The target is an acetyltransferase from Brachybacterium.

Target sequence: MSDPRDPRPSQRPGWAPFLTPGTRVVVRHAIDREASPGGESMTDALGTVVAADADTITIMTRRGEVSVLRGLVLATKEVPPAPVRRHRDDPR

Starting minibinder, 66 residues: DEYYYWVNILDEDEEDDEDAEVDVTLVVRTGDNWTPLDSKIMTKSEAKERFGLSDDDFNGPFPKAR

All structures and shifts in binding described here are computational predictions, and none has been checked by experiment.

The N33H mutant ranks level with the starting design, which remains the parent. Binder Asn33, in the third strand, has no stable contact, and histidine only grazes target Arg12.

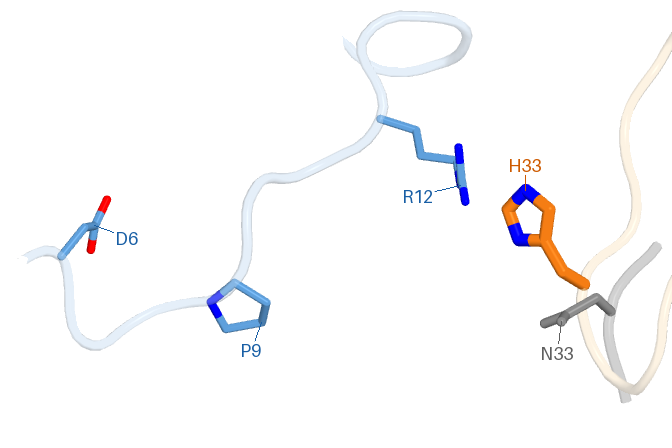
N33H near target Asp6, Pro9 and Arg12, with the old side chain gray, the new one orange and target residues blue. Each close-up shows one of several predicted models, with close polar atoms joined by dashes; only those that persist from model to model count as bonds in the text.

Combining V7P, E14A, I41V and E46Q leaves the rank about unchanged, and the parent stays. Binder position 14 gives up a salt bridge to target Arg85, and the shorter valine at 41 hardly reaches target Pro80, against which isoleucine rested. Positions 7 and 46 make no lasting contact either way. The lost contacts may be minor, or the substitutions may offset one another.

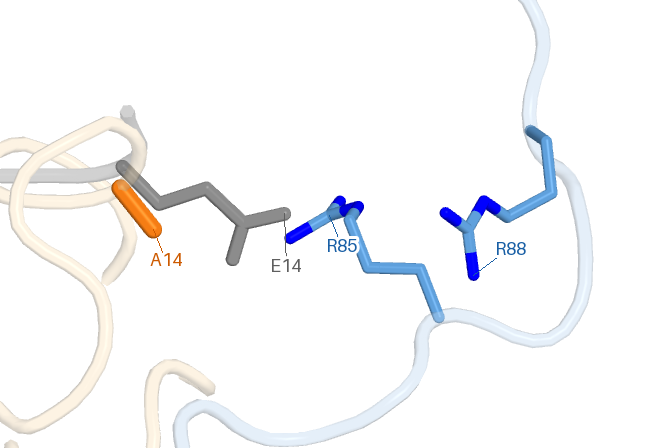
E14A with target Arg85 and Arg88.

With E15P, E21Q, W34Y and P63F, the mutant ranks higher and becomes the parent. In the binder's third strand, Trp34 lay against target Met42 and Leu74; tyrosine keeps the Leu74 contact and adds a hydrogen bond between their backbones. Position 21 lets go of target Pro83, while 15 and 63 stay unengaged. Elsewhere, binder Glu12 gains a salt bridge to target Arg24, and binder Gly60 a backbone hydrogen bond to target Arg28. These polar links may explain the gain, but no single substitution can be credited.

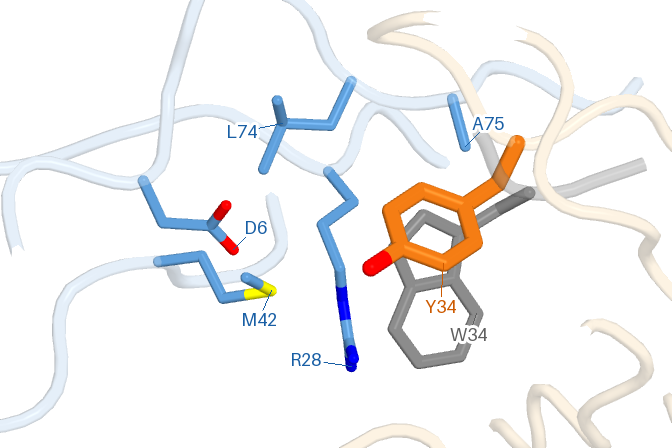
W34Y among target Asp6, Arg28, Met42, Leu74 and Ala75.

E14A alone ranks about even with the new parent and is not kept. Here the binder's loop residue Glu14 has no consistent partner, and alanine merely brushes target Arg88, so there seems little to lose or gain.

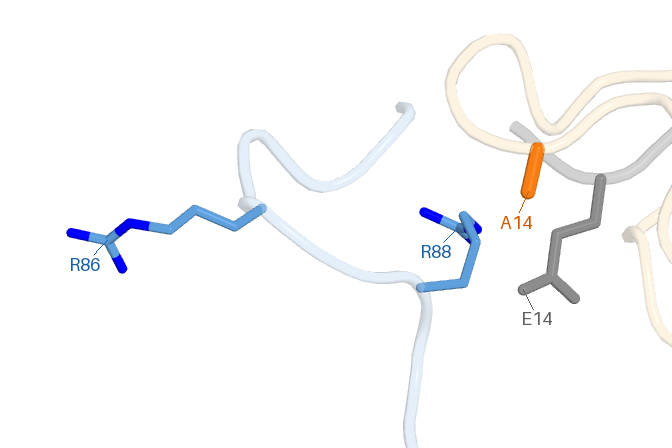
E14A beside target Arg86 and Arg88.

The D1S mutant ranks higher and is carried forward. Neither residue at the binder's N-terminus engages the target, and binder Tyr34 loses its packing against target Leu74. The contacts do not explain the improvement.

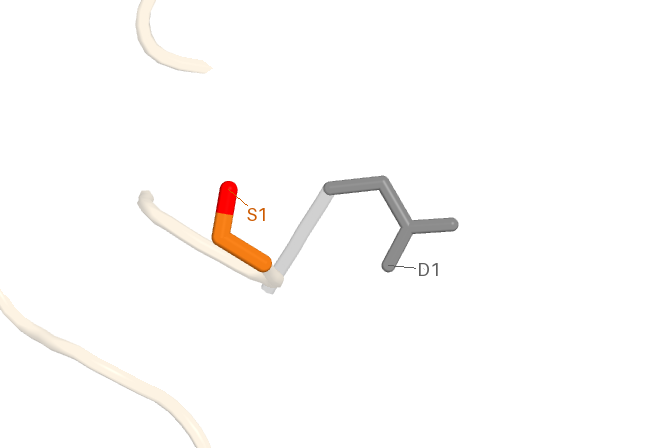
D1S, with the old binder laid onto the new pose and no target residue close enough to draw.

D13Y ranks lower and is dropped. In the binder's loop, Asp13 forms salt bridges with target Arg62 and Arg85, whereas tyrosine offers only a backbone hydrogen bond to Arg62. The pose shifts: binder Leu10 loses its backbone bond to target Arg24, and binder Glu12 comes away from target Leu46 and Arg62. The negative charge probably helps seat this loop among the arginines.

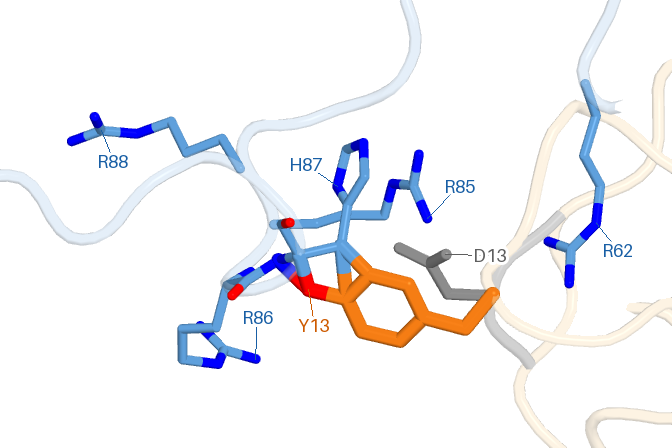
D13Y with target Arg62, Arg85, Arg86, His87 and Arg88.

With D32N the design ranks higher, and this mutant is the next parent. Binder loop position 32 only skims target Leu74, as either acid or amide. The neighbouring binder Asn33 now rests on target Pro13, while a salt bridge that the previous parent made between binder Glu14 and target Arg85 disappears. The benefit may be indirect, as the substituted residue gains no contact.

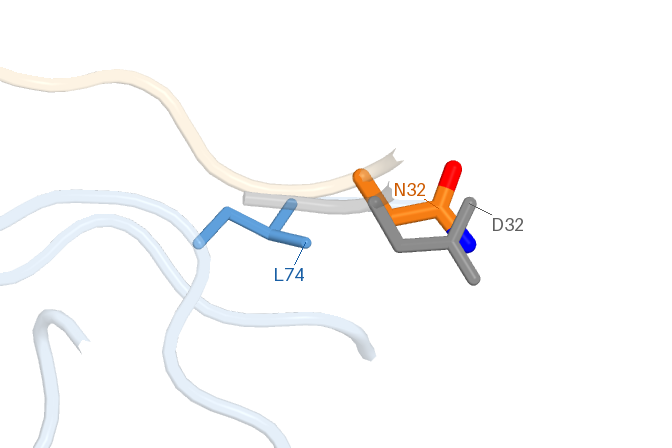
D32N next to target Leu74.

A mutant carrying W6S, L10D, D17H and D19E ranks far lower and is discarded. It cannot be placed reliably on the target, so only the parent's contacts are known. There, Trp6 in the binder's first strand nestles among target Val26, Arg28, Asp44, Ala75, Thr76 and Lys77, with a hydrogen bond to Asp44 and a backbone one to Lys77. Binder Leu10 lies against target Val79, while positions 17 and 19 are unengaged. Losing the large ring and the nonpolar leucine is a likely cause, though their effects cannot be separated.

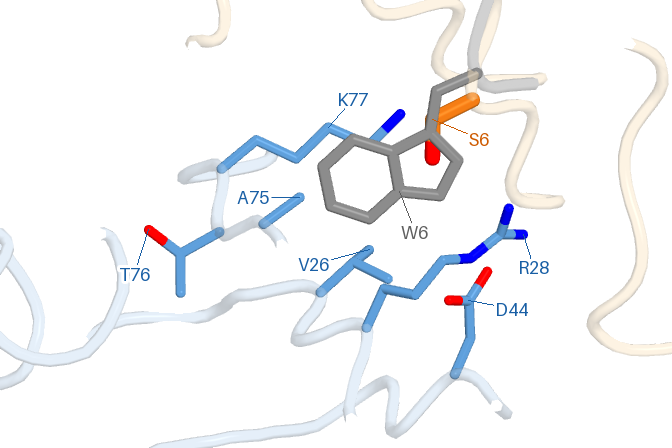
W6S laid onto the parent's pose, with target Val26, Arg28, Asp44, Ala75, Thr76 and Lys77.

Together, N8Q, I9L, L10N and D13Q rank far lower, so the parent stands. In the binder's first strand, Gln8 still meets target Val26 but lacks asparagine's hydrogen bonds to target Asp44 and Lys77. Binder Asn10 trades packing against target Val79 for an extra hydrogen bond to target Arg24, and position 13 loses its salt bridge to target Arg62. Position 9 changes little, and binder Gln21 picks up target Pro83. Several losses plausibly add up.

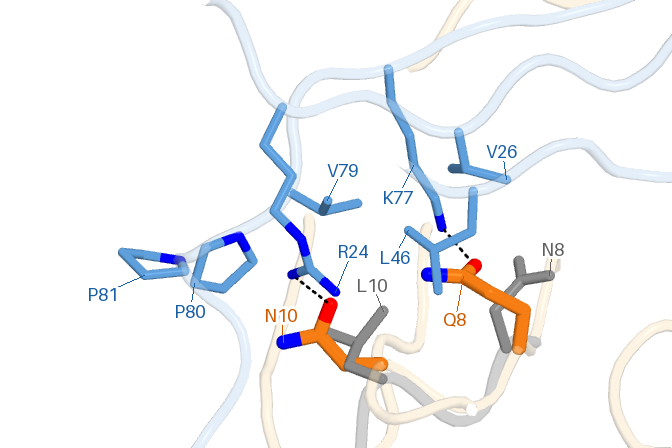
L10N and N8Q with target residues including Arg24, Val26, Lys77 and Val79.

D23A ranks lower and is set aside. Asp23, in the binder's second strand, lies against target Lys77 and pairs with its charge; alanine scarcely reaches it. The salt bridge from binder Asp13 to target Arg62 also goes, as does the contact of binder Phe62 with target Met42. This suggests that the lysine needs an acidic partner here.

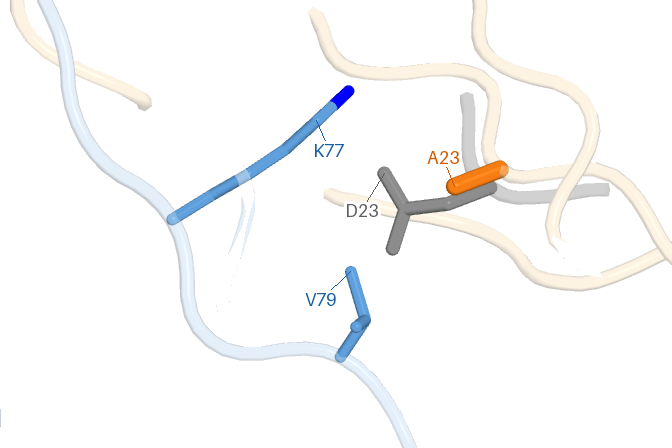
D23A with target Lys77 and Val79.

The T25K mutant ranks far lower than the parent and is not retained. Binder Thr25, also in the second strand, touches and hydrogen-bonds to target Lys77. The mutant yields no dependable pose, but a long, positive side chain could both crowd and repel that lysine.

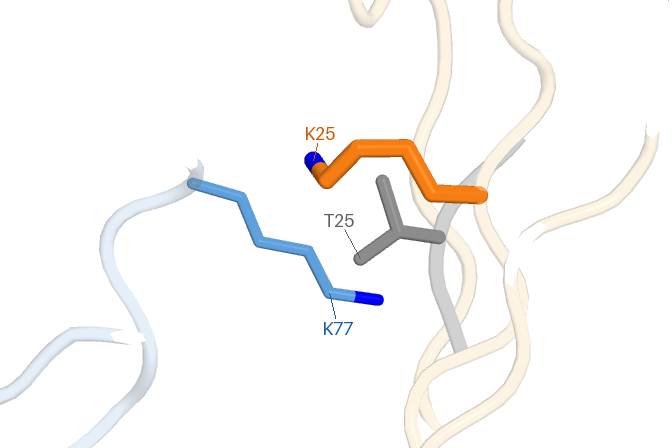
T25K beside target Lys77.

With E12T, the design ranks far lower, leaving the parent in place. Binder Glu12 extends from the loop across target Leu46 and Arg62 and forms a salt bridge with target Arg24. Threonine, short and neutral, makes only a backbone hydrogen bond to Arg62. Binder Asp11 also loses a salt bridge to target Arg85, and binder Asn33 leaves target Pro13. Both reach and charge appear useful at position 12.

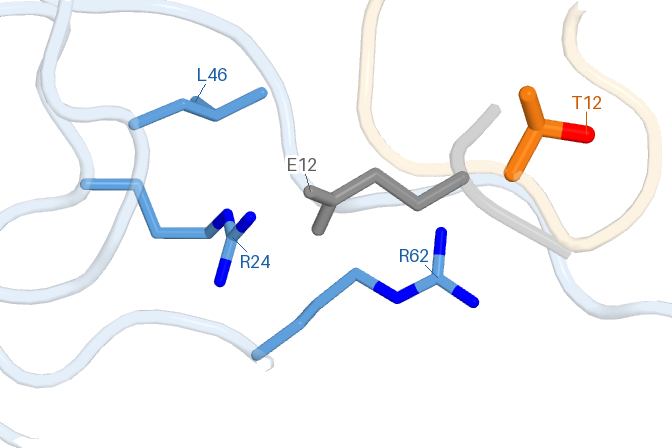
E12T with target Arg24, Leu46 and Arg62.

I41R ranks lower and is not adopted. In the binder's third strand, arginine preserves isoleucine's contact with target Pro80 and adds a hydrogen bond to the backbone of target Glu78, but binder Asp11 loses its pairing with target Arg85. The local contacts do not account for the drop; added positive charge may be unwelcome on this arginine-rich target.

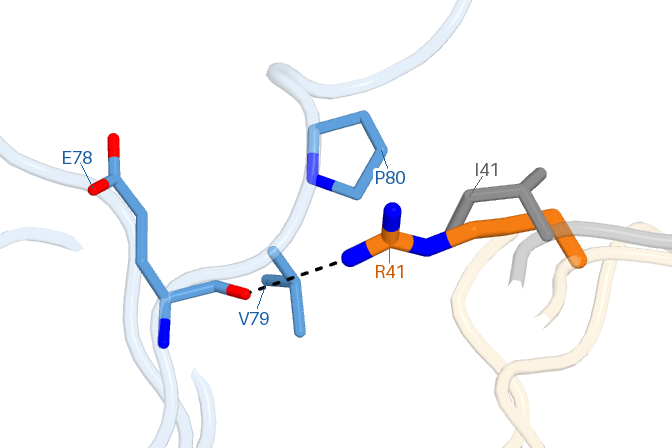
I41R near target Glu78, Val79 and Pro80.

The substitution N8D ranks lower, and the binder keeps Asn8. Its amide hydrogen-bonds to both Asp44 and Lys77 of the target. Aspartate retains the contact with target Val26 and forms a salt bridge to Lys77, but puts a negative charge beside Asp44; binder Phe62 also leaves target Met42. An amide can both donate and accept hydrogen bonds, which probably suits a site between opposite charges better.

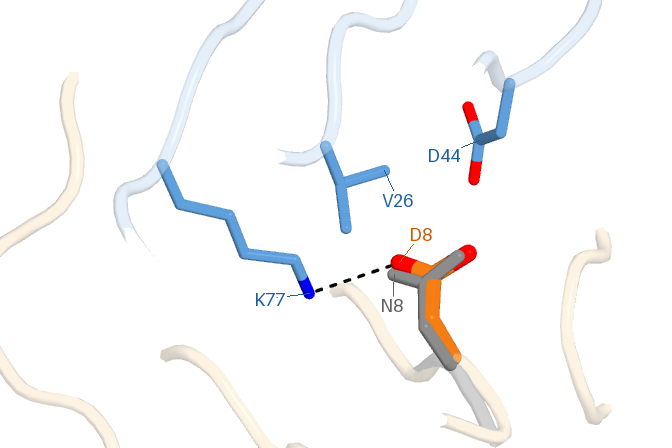
N8D with target Val26, Asp44 and Lys77.

W6F, P36I, K40E and E49K give a mutant that ranks far lower and is dropped. Of binder Trp6's many partners, phenylalanine keeps only target Arg28, and it has no ring NH to donate to target Asp44. Position 36 stays marginal, and 40 and 49 stay unengaged. The binder settles differently, its Asn8 and Thr25 losing their hydrogen bonds to target Lys77. New contacts, including one from binder Ser39 to that lysine, do not compensate. The missing tryptophan is the likeliest cause, although it is not tested alone.

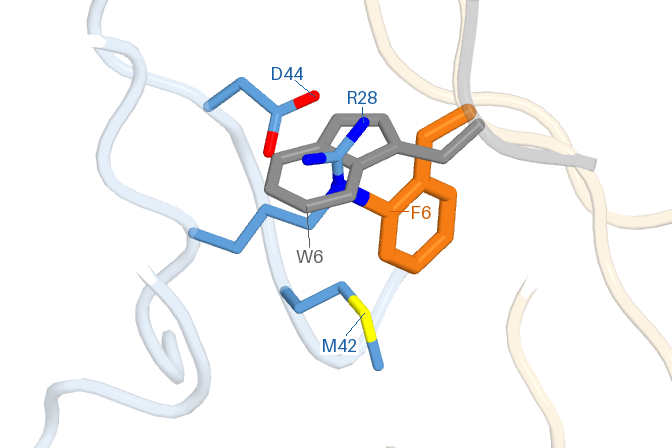
W6F, with the old binder laid onto the new pose near target Arg28, Met42 and Asp44.

The combination of N8H, E12D, E14K and Q21L ranks far lower, and the parent is unchanged. Binder His8 maintains the hydrogen bonds to target Asp44 and Lys77, and binder Leu21 settles against target Pro83. Binder Asp12 still pairs with target Arg24 but no longer reaches target Leu46. Position 14 largely withdraws from target Arg85, and binder Phe62 loses target Met42. The shorter acid and the charge reversal near an arginine may contribute, but the contacts only partly explain so large a fall.

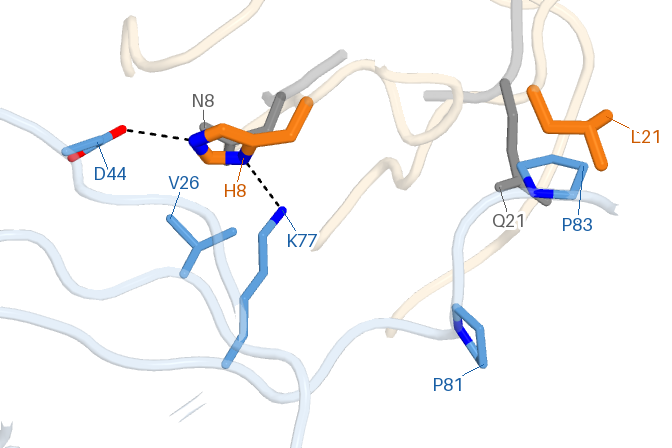
N8H and Q21L with target Val26, Asp44, Lys77, Pro81 and Pro83.

With D17W, T25W, I41W and N59W, the mutant ranks far lower and is discarded. No trustworthy placement emerges. In the parent, binder Thr25 engages target Lys77 and binder Ile41 meets target Pro80, while positions 17 and 59 make little or no contact. Bulky rings may not fit at the two strand positions, though none of the substitutions is isolated.

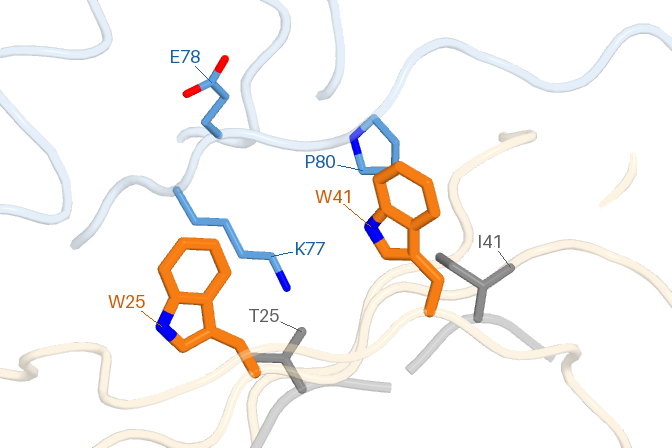
T25W and I41W near target Lys77, Glu78 and Pro80.

D23N ranks far lower and is not carried forward. The binder's new amide hydrogen-bonds to target Asp44 in place of aspartate's packing and salt bridge with target Lys77, and binder Asn33 loses target Pro13. Since the two side chains are nearly the same size, the result points to charge.

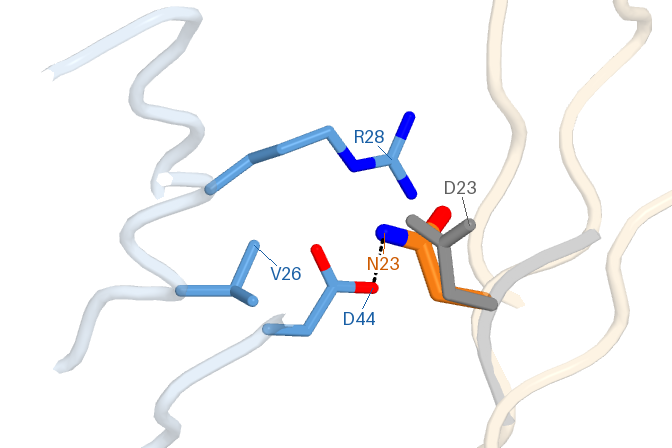
D23N, with the old binder laid onto the new pose near target Val26, Arg28 and Asp44.

The D23M mutant ranks far lower, so the binder retains Asp23. Methionine lies against target Lys77 and Val79, and binder Pro36 also meets that lysine. However, the salt bridge is gone, along with the hydrogen bonds to Lys77 from binder Trp6, Asn8 and Thr25. Nonpolar contact seems a poor replacement for this polar network.

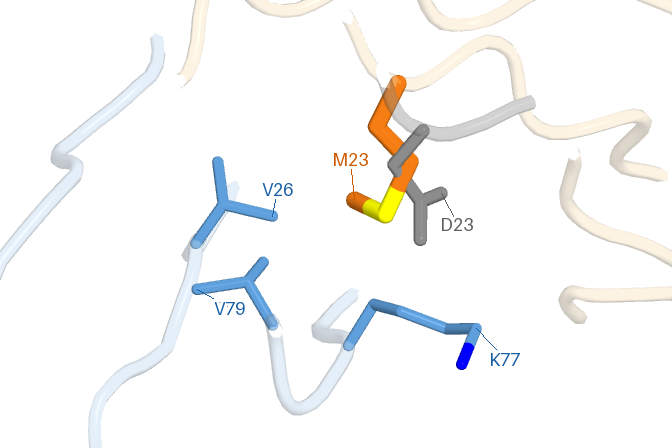
D23M with target Val26, Lys77 and Val79.

The best design overall is the parent carrying D1S, E15P, E21Q, D32N, W34Y and P63F. It ranks far higher than the start, and its interface is predicted with confidence.

Final sequence: SEYYYWVNILDEDEPDDEDAQVDVTLVVRTGNNYTPLDSKIMTKSEAKERFGLSDDDFNGPFFKAR

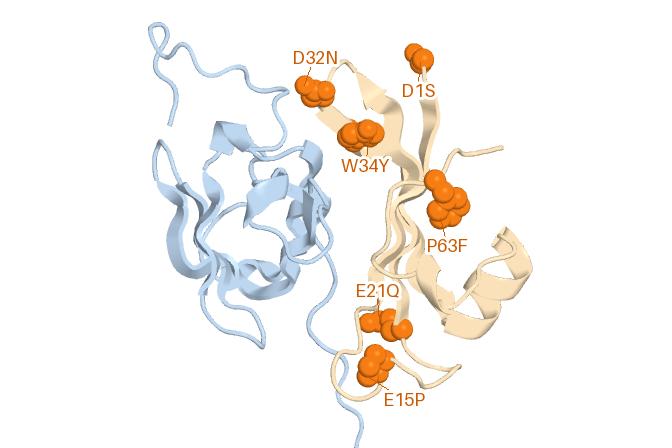
The whole final complex, with the target pale blue, the binder pale orange and side chains that differ from the start as orange spheres.

Against this target, the predictions favor a binder whose first two strands surround target Lys77 and its neighbours. That means tryptophan at binder position 6 for broad packing and a hydrogen bond to target Asp44, asparagine at 8 to bridge Asp44 and Lys77, and aspartate at 23 with a small, polar threonine at 25 to hold the lysine. They also favor an acidic loop, with binder Asp11, Glu12 and Asp13 pairing with target Arg85, Arg24 and Arg62, respectively.

Around this core, binder Leu10, Ile41 and Phe62 supply nonpolar surfaces for target Val79, Pro80 and Met42, and binder Tyr34 and Gly60 make backbone hydrogen bonds to target Leu74 and Arg28. The predicted gains come from peripheral substitutions that leave the core residues intact. The predictions disfavor removing the charge at binder position 12, 13 or 23, placing an acid at 8, and putting lysine at 25 or arginine at 41. On the evidence of combined mutants, shrinking position 6 and adding a bulky ring at 25 also look best avoided.